The target is ribose-5-phosphate isomerase A from Actinomycetota.

Target sequence: MDAHETEKIVAARSAARAVEDGMIVGLGTGSTVAHFLTELAERRPQRLRCVATSPGTEAAARRLGLPVETFDRLERLDLAVDGADQVSPELWLVKGGGGAHAREKVAAAAAERFVVIVGSDKLVEKIVPPIPLELMPFGLLATLRRLSSLGELARREAPATPDGNVLVDLLGRVDDPAALARELDAVPGVIAHGIFPADLVSEVLIGKPDGSVERRSAAAQR

Starting binder sequence: SEADDITDQLFFGLPKFKGELESEKDKEAYIEVQPIAILYVFAVGDAKTEKQEKKAKKELKKKLEKADKNYGGDNKMIKFFLDFLNN

Modelled complex:
């Protein structure tokens, strides 16, 4: 088996063991979450309730027999489990390579605990582009013009997101992720961006080449 | 649809092979292929066009071919799915 695949498996397994009976669990996307879904389905905690962050995750979870419901009547989740494209030393994340980051951020923010599962290849010294954006189609060209002062923009050749939005990548250098996130949050028409602040993150589970799992949290780093 | 047929074949086929795992290498191959099948379901579940479904099938085949190579090119489970995809 590929060493990188082993890292994803051990991280996902560790997250699956943290799921308790009666929890409402937010399910992310991506290959590490694919392992998490299989591990969770094998364990199948009692009275488990799941919320998927994409139609694809919903379909896969249902095929595995996981009890998926809509987020329409829920005010919170007990746990959200997801991967990341980048994890900084300060536990800031970049997400959205798969285009689900708007819903993933909503789920992360609604969860009592947001647990991130990654292989060691996702650890970066500092956050670098691309930074995924999800933009409202209404006034798209005006929004792109406003965003152009932040750096080069590349529209993805992809259909609309499940929420009807447009995917664009910001390619400019990221000197200060917190400042960039605040700037993006202030732009009308930006529904979501891929910078996840460290204060959303309860824990990062990092699968290592030796099969161990390294755990990082903001509390441990203070 | 073709996507439904592929999904059904993966979903019903994987549990069938699970009962036939004899070697540690076969068990490792099974563990590697499960998430590949799930990633296909992610992609087709998110797909809104036939082009996207064809891309998902292409990626599924590519990942299975890589796994086939990694496991010596003679894994019965992987060859079964590749034979299905090549028809």
């Amino acid at each position: 088996m590929d060493a990188h695949e082993t890292e994803k498996i051990v991280a996902a397994r560790s997250a699956a063991r943290a799921v308790e009976d009666g929890m409402i669990v937010g399910l992310g996307t991506g290959s590490t979450v694919a392992h998490f879904l299989t591990e969770l389905a094998e364990r199948r905690p009692q009275r488990l309730r799941c919320v998927a962050t994409s139609p694809g995750t919903e379909a896969a979870a249902r095929r595995l027999g996981l009890p998926v419901e809509t987020f329409d009547r829920l005010e919170r989740l007990d746990l959200a489990v997801d991967g990341a494209d980048q994890v900084s030393p300060e536990l800031w994340l970049v997400k959205g390579g798969g285009g689900a980051h708007a819903r993933e951020k909503v789920a992360a923010a609604a969860a009592e605990r947001f647990v991130v599962i990654v292989g060691s290849d996702k650890l970066v010294e500092k956050i670098v582009p691309p930074i995924p954006l999800e933009l409202m189609p209404f006034g798209l060209l005006a929004t792109l013009r406003r965003l152009s002062s932040l750096g080069e923009l590349a529209r993805r050749e992809a259909p609309a997101t499940p929420d009807g939005n447009v995917l664009v990548d910001l390619l400019g250098r990221v000197d200060d992720p917190a400042a960039l996130a605040r700037e993006l949050d202030a732009v009308p028409g930006v529904i979501a961006h891929g910078i996840f602040p460290a204060d959303l993150v309860s824990e990062v589970l990092i699968g290592k080449p030796d099969g161990s799992v390294e755990r990082r949290s903001a509390a441990a780093q203070r | 649809s073709e996507a439904d047929d592929i999904t059904d074949q993966l979903f019903f086929g994987l549990p069938k092979f699970k009962g036939e795992l004899e070697s540690e290498k076969d068990k490792e191959a099974y563990i590697e292929v499960q998430p590949i099948a799930i990633l296909y379901v992610f992609a087709v579940g998110d797909a809104k066009t036939e082009k996207q479904e064809k891309k998902a099938k292409k990626e599924l085949k590519k990942k299975l071919e890589k796994a086939d190579k990694n496991y010596g090119g003679d894994n019965k489970m992987i060859k079964f799915f590749l034979d299905f995809l090549n028809n």

Every structure here is a computed model, and every binding outcome is a prediction rather than a measurement.

## Position 42, lysine

The binder's Phe42 rests against target Gly30, Ala34, Leu37, Gly56, Thr57 and Ala60. What happens on changing phenylalanine 42 to lysine?

Prediction: Computed binding goes down sharply, and the binder cannot be placed reliably. This largely nonpolar patch probably offers little to compensate for burying a charge. Phe42 stays.

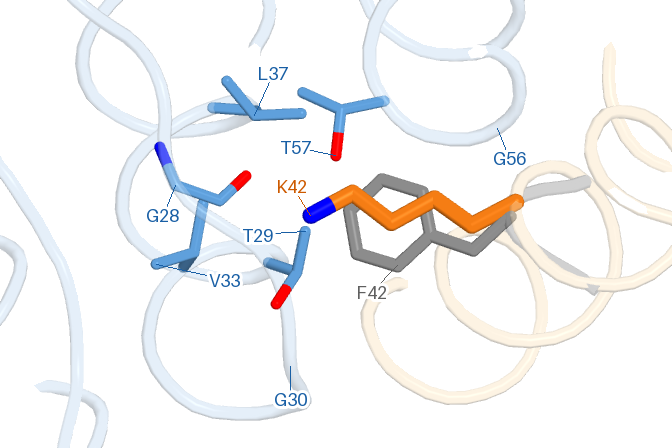
Phenylalanine 42 (gray) to lysine (orange), overlaid on the earlier pose, with target residues including Gly30, Leu37 and Thr57 in blue. Dashes in these pictures mark polar contacts in a single prediction; the text counts only contacts that most of the models share.

## Position 42, arginine

Against the same patch, how does phenylalanine 42 to arginine fare?

Prediction: This substitution is also predicted to impair binding severely, leaving no dependable complex, and is dropped. Arginine's flat end resembles a ring, but its charge is likely just as unwelcome.

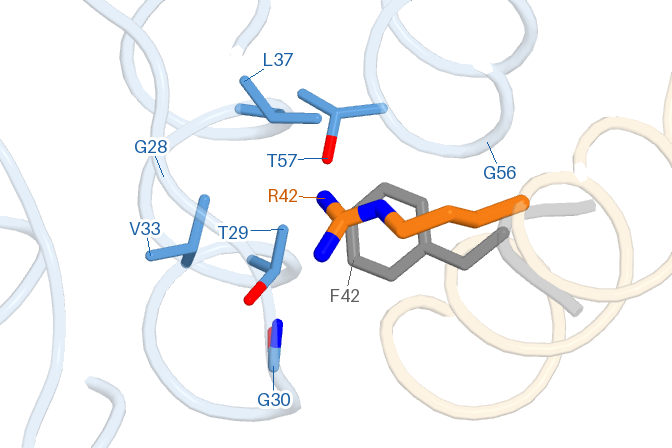
Phenylalanine 42 to arginine, overlaid on the earlier pose beside target Gly30, Leu37 and Thr57.

## Positions 42 and 45

One helical turn from Phe42, binder Gly45 grazes target Pro55 and Gly56. What about phenylalanine 42 to leucine with glycine 45 to alanine?

Prediction: Predicted affinity falls steeply, with no trustworthy placement, and neither substitution is kept. Branched leucine may fit the patch poorly, or alanine may crowd the target; this variant cannot tell us which.

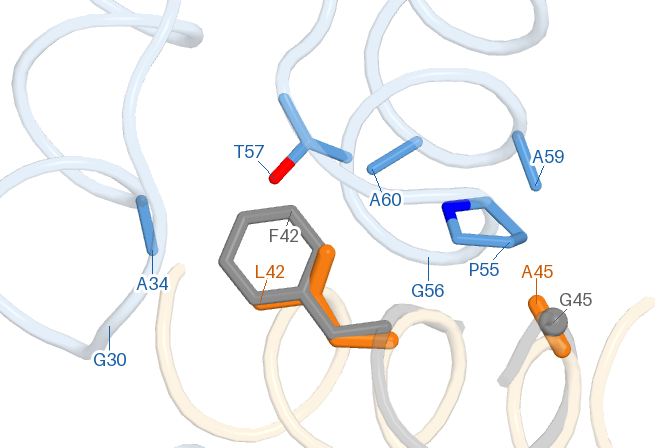
Phenylalanine 42 to leucine and glycine 45 to alanine, near target Ala34, Pro55 and Gly56.

## Position 28

Binder Glu28 only brushes target Met1. Does glutamate 28 to asparagine matter?

Prediction: Computed binding is about the same, so Glu28 remains. Asn28 makes fuller contact with target Met1, but that contact at the chain's tip seems worth little.

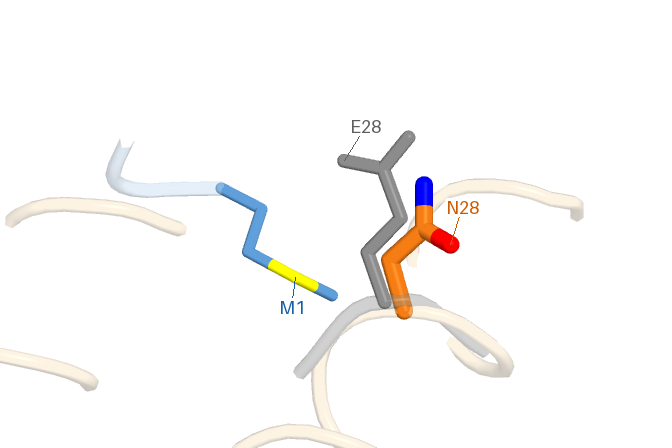
Glutamate 28 to asparagine, beside target Met1.

## Position 46

Binder Asp46 hydrogen-bonds to the backbone of target Gly56. What follows from aspartate 46 to asparagine?

Prediction: Predicted affinity falls a long way, and the docking becomes uncertain. Target Gly56 lies near a helix start, where backbone NH groups favor a negative partner, so a neutral amide may be too weak an anchor in this particular design. Asp46 stays.

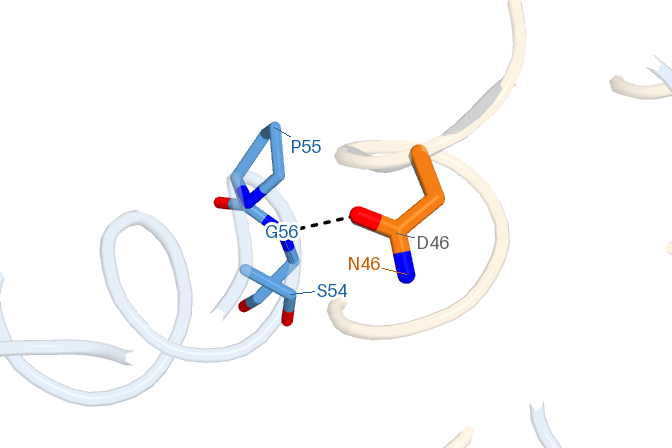
Aspartate 46 to asparagine, by target Ser54, Pro55 and Gly56.

## Position 52

Gln52, on the binder's third helix, leans on Pro159 in a target loop. What does glutamine 52 to histidine do?

Prediction: It is predicted to improve binding, making this the best design so far. His52 keeps the contact, and binder Lys48 now meets the same proline. The flat histidine ring may sit more snugly against proline's ring.

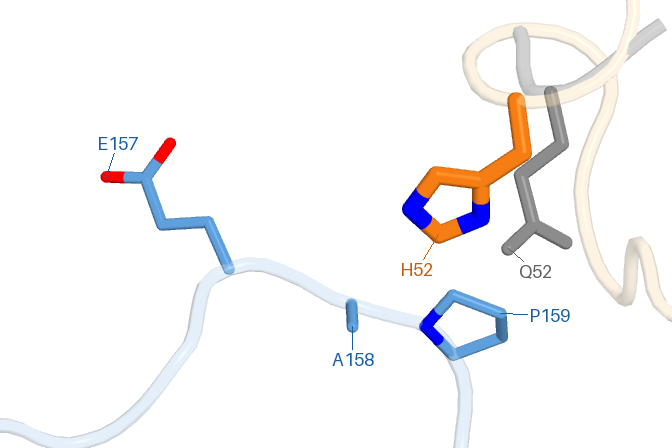
Glutamine 52 to histidine, with target Glu157, Ala158 and Pro159.

## Positions 8 and 18

On the binder's first helix, Asp8 and Lys18 form salt bridges with target Arg63 and Glu42, respectively. What if we combine aspartate 8 to glutamate with lysine 18 to glutamate?

Prediction: Computed binding goes down drastically, no convincing complex emerges, and the pair is discarded. Repulsion between binder Glu18 and target Glu42 is a plausible cause, though the longer side chain at position 8 could contribute.

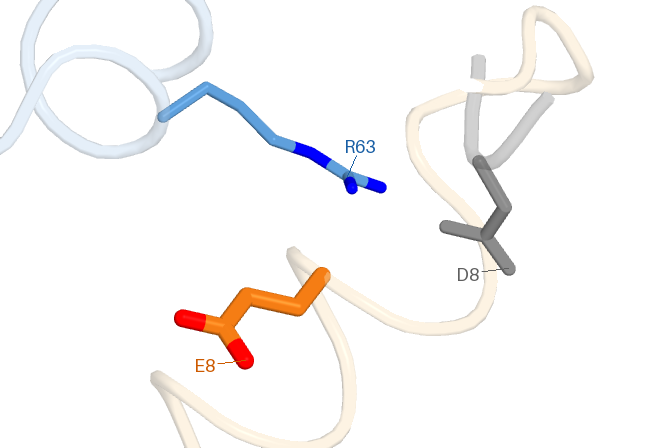
Aspartate 8 to glutamate, overlaid on the earlier pose beside target Arg63.

## Position 15

Pro15 lies within the binder's first helix and has no lasting contact with the target. What would you expect from proline 15 to alanine?

Prediction: Predicted affinity rises greatly, and the substitution is carried forward. Ala15 has no steady partner either, so contacts do not explain the gain. Proline disrupts helical hydrogen bonding, and alanine may stabilize the helix that presents the salt bridges.

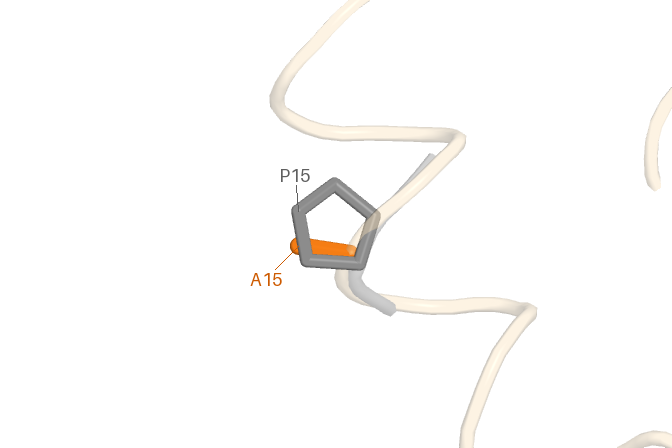
Proline 15 to alanine, with no target residue near enough to draw.

## Positions 31 and 45

Binder Ile31 touches target Met1, while binder Gly45 skims target Pro55 and Gly56. How does isoleucine 31 to leucine with glycine 45 to arginine turn out?

Prediction: The pair is predicted to impair binding and is set aside. Leu31 nearly loses target Met1, and binder Lys48 leaves target Pro159. Arg45 lies against target Pro55, Gly56 and Ala59, and binder Asp46 gains a hydrogen bond to target Ser54. However, Arg45 also approaches target Arg63, and repulsion may help outweigh those gains.

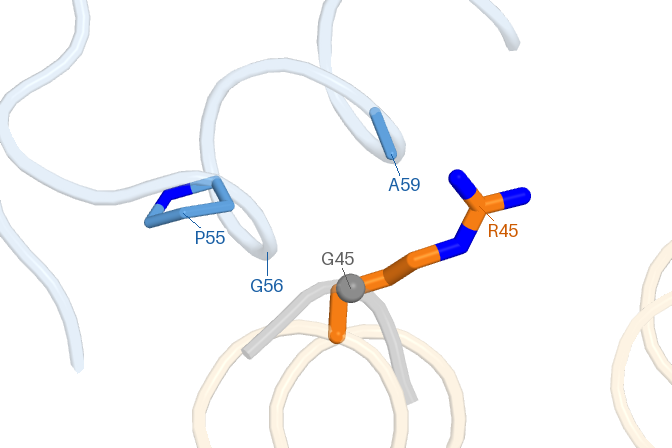
Glycine 45 to arginine, with target Pro55, Gly56 and Ala59.

## Position 31

Binder Ile31 still sits against target Met1. What about isoleucine 31 to valine alone?

Prediction: Predicted affinity hardly moves, and Ile31 is retained. The shorter valine keeps the contact, suggesting that the extra carbon adds little here.

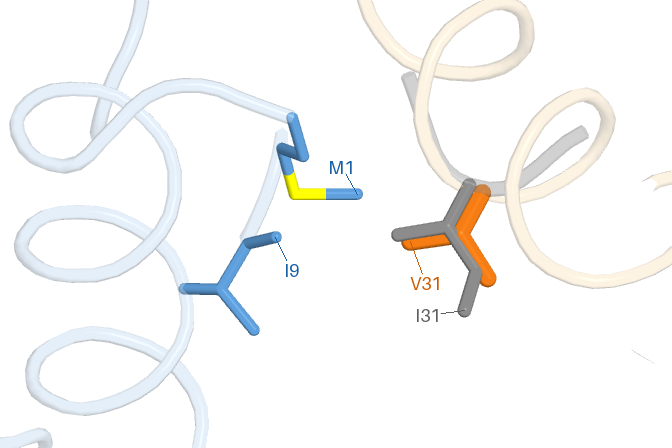
Isoleucine 31 to valine, near target Met1 and Ile9.

## Positions 42 and 48

Binder Phe42 covers its original patch plus target Thr29, and Lys48, in a binder loop, touches target Pro159. What comes of phenylalanine 42 to methionine with lysine 48 to glutamine?

Prediction: Computed binding goes up, and both join the best design so far. Met42 contacts target Val33, Ala34, Gly56 and Thr57. Gln48 keeps the proline contact and hydrogen-bonds to the backbone of target Ala160. Elsewhere, binder Tyr71 gains a hydrogen bond to target Met1's backbone, while binder Phe11 loses target Leu64. Flexible, nonpolar methionine may mold to the patch, but either substitution could be responsible.

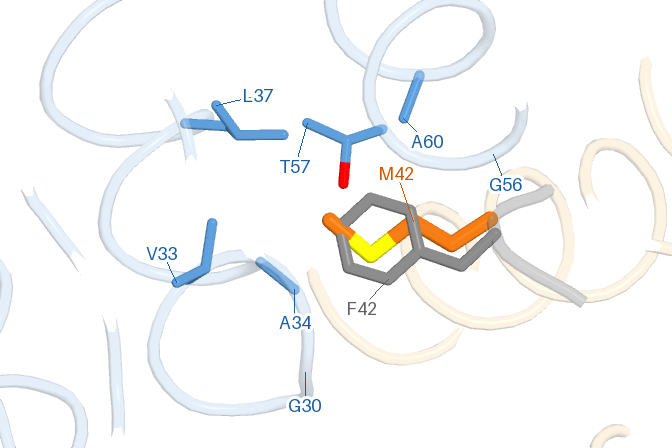
Phenylalanine 42 to methionine, among target Val33, Ala34, Gly56 and Thr57.

## Position 51

Lys51, on the binder's third helix, has no consistent target partner. Does lysine 51 to arginine change anything?

Prediction: Computed binding stays roughly level, so Lys51 remains. Binder Met42 trades target Val33 for Thr29, but Arg51 keeps the charge and still finds no regular partner, which probably explains the tie.

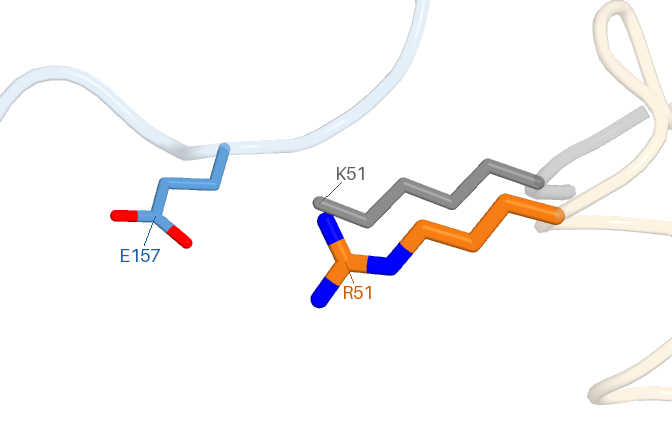
Lysine 51 to arginine, with target Glu157.

## Positions 11 and 35

Binder Phe11 lies along target Arg63, and Pro35, in the binder's second helix, meets target Ala34 and His35. What is the effect of phenylalanine 11 to methionine with proline 35 to glycine?

Prediction: Predicted affinity rises, and both are kept. Met11 still touches target Arg63, while Gly35 scarcely reaches proline's former partners. Binder Ile31 moves from target Met1 to Ile9, and binder Glu32 and Ile38 pick up target Glu5 and Thr38, respectively. Removing proline may let the helix settle differently, although neither substitution is tested alone.

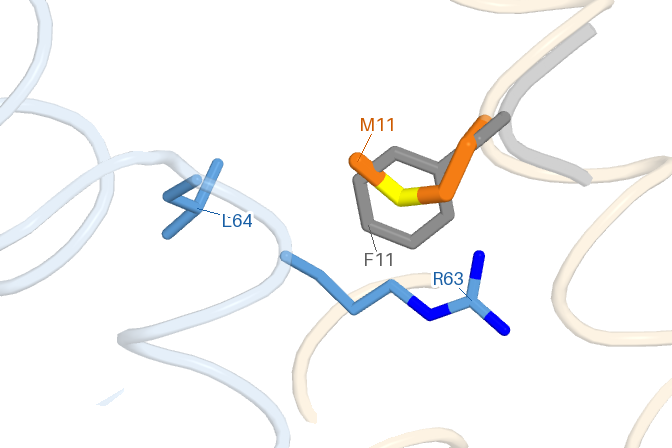
Phenylalanine 11 to methionine, beside target Arg63 and Leu64.

## Positions 32 and 66

Binder Glu32 touches target Met1 and Glu5, and binder Lys66 forms a salt bridge with target Asp2. Where does glutamate 32 to lysine with lysine 66 to leucine lead?

Prediction: There is little change in computed binding, and neither is adopted. Lys32 contacts target Glu5 and Ile9 and hydrogen-bonds to target Thr6, while Leu66 exchanges the salt bridge for contact with target Met1. Gains and losses may cancel.

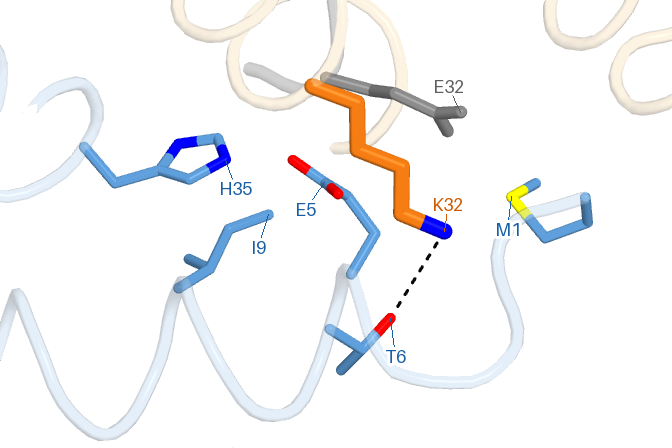
Glutamate 32 to lysine, near target Glu5, Thr6 and Ile9.

## Positions 35 and 46

Binder Gly35 lightly contacts target Ala34 and His35, and binder Asp46 still bonds to target Gly56. What happens with glycine 35 to glutamine plus aspartate 46 to asparagine?

Prediction: Predicted affinity holds about steady, and the best design so far stands. Gln35 hydrogen-bonds to target His35 and the backbone of target Ser31, and Asn46 preserves the bond to target Gly56. Asparagine's earlier cost thus appears to depend on context: Gln35 or the substitutions adopted since may compensate.

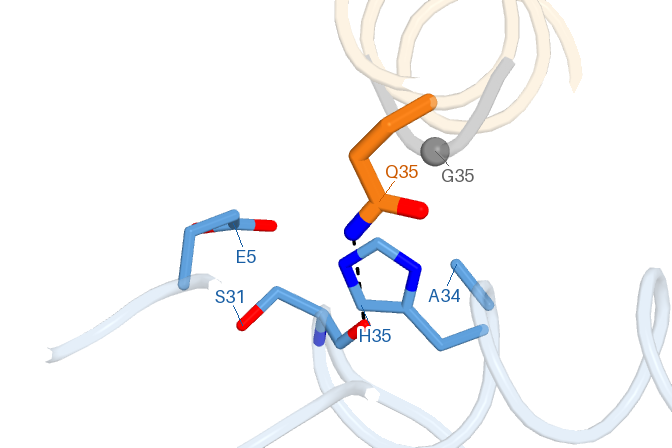
Glycine 35 to glutamine, with target Ser31, Ala34 and His35.

## What the predictions favor

The best design overall is: SEADDITDQLMFGLAKFKGELESEKDKEAYIEVQGIAILYVMAVGDAQTEKHEKKAKKELKKKLEKADKNYGGDNKMIKFFLDFLNN

Its predicted binding is far better than that of the start. It carries phenylalanine 11 to methionine, proline 15 to alanine, proline 35 to glycine, phenylalanine 42 to methionine, lysine 48 to glutamine and glutamine 52 to histidine.

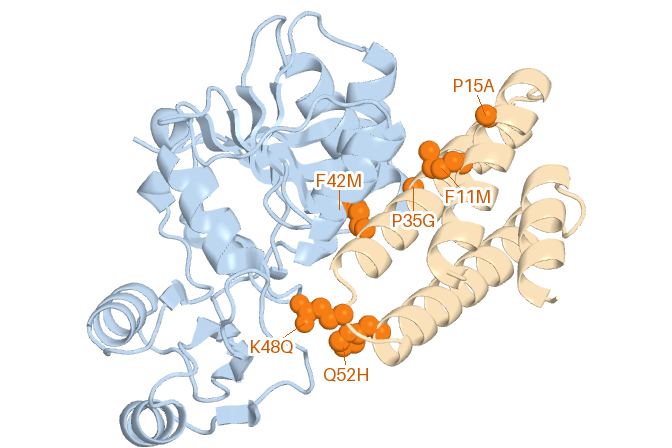
The final complex, with the target pale blue, the binder pale orange and the substituted side chains as orange spheres.

The predictions favor a nonpolar side chain at binder position 42, methionine or phenylalanine, against the target patch around Gly30, Ala34 and Thr57. Nearby, position 46 needs a hydrogen-bond acceptor for target Gly56, with aspartate the safer choice. Binder Asp8 and Lys18 complement target Arg63 and Glu42, while binder His52 and Gln48 offer a ring and an amide to the target's Pro159 loop.

The models also favor removing prolines from the binder's interface helices, most clearly through alanine at 15. They argue against positive charge at 42 and, less certainly because the substitutions come in pairs, against leucine at 42 or like charges facing target Glu42 and Arg63.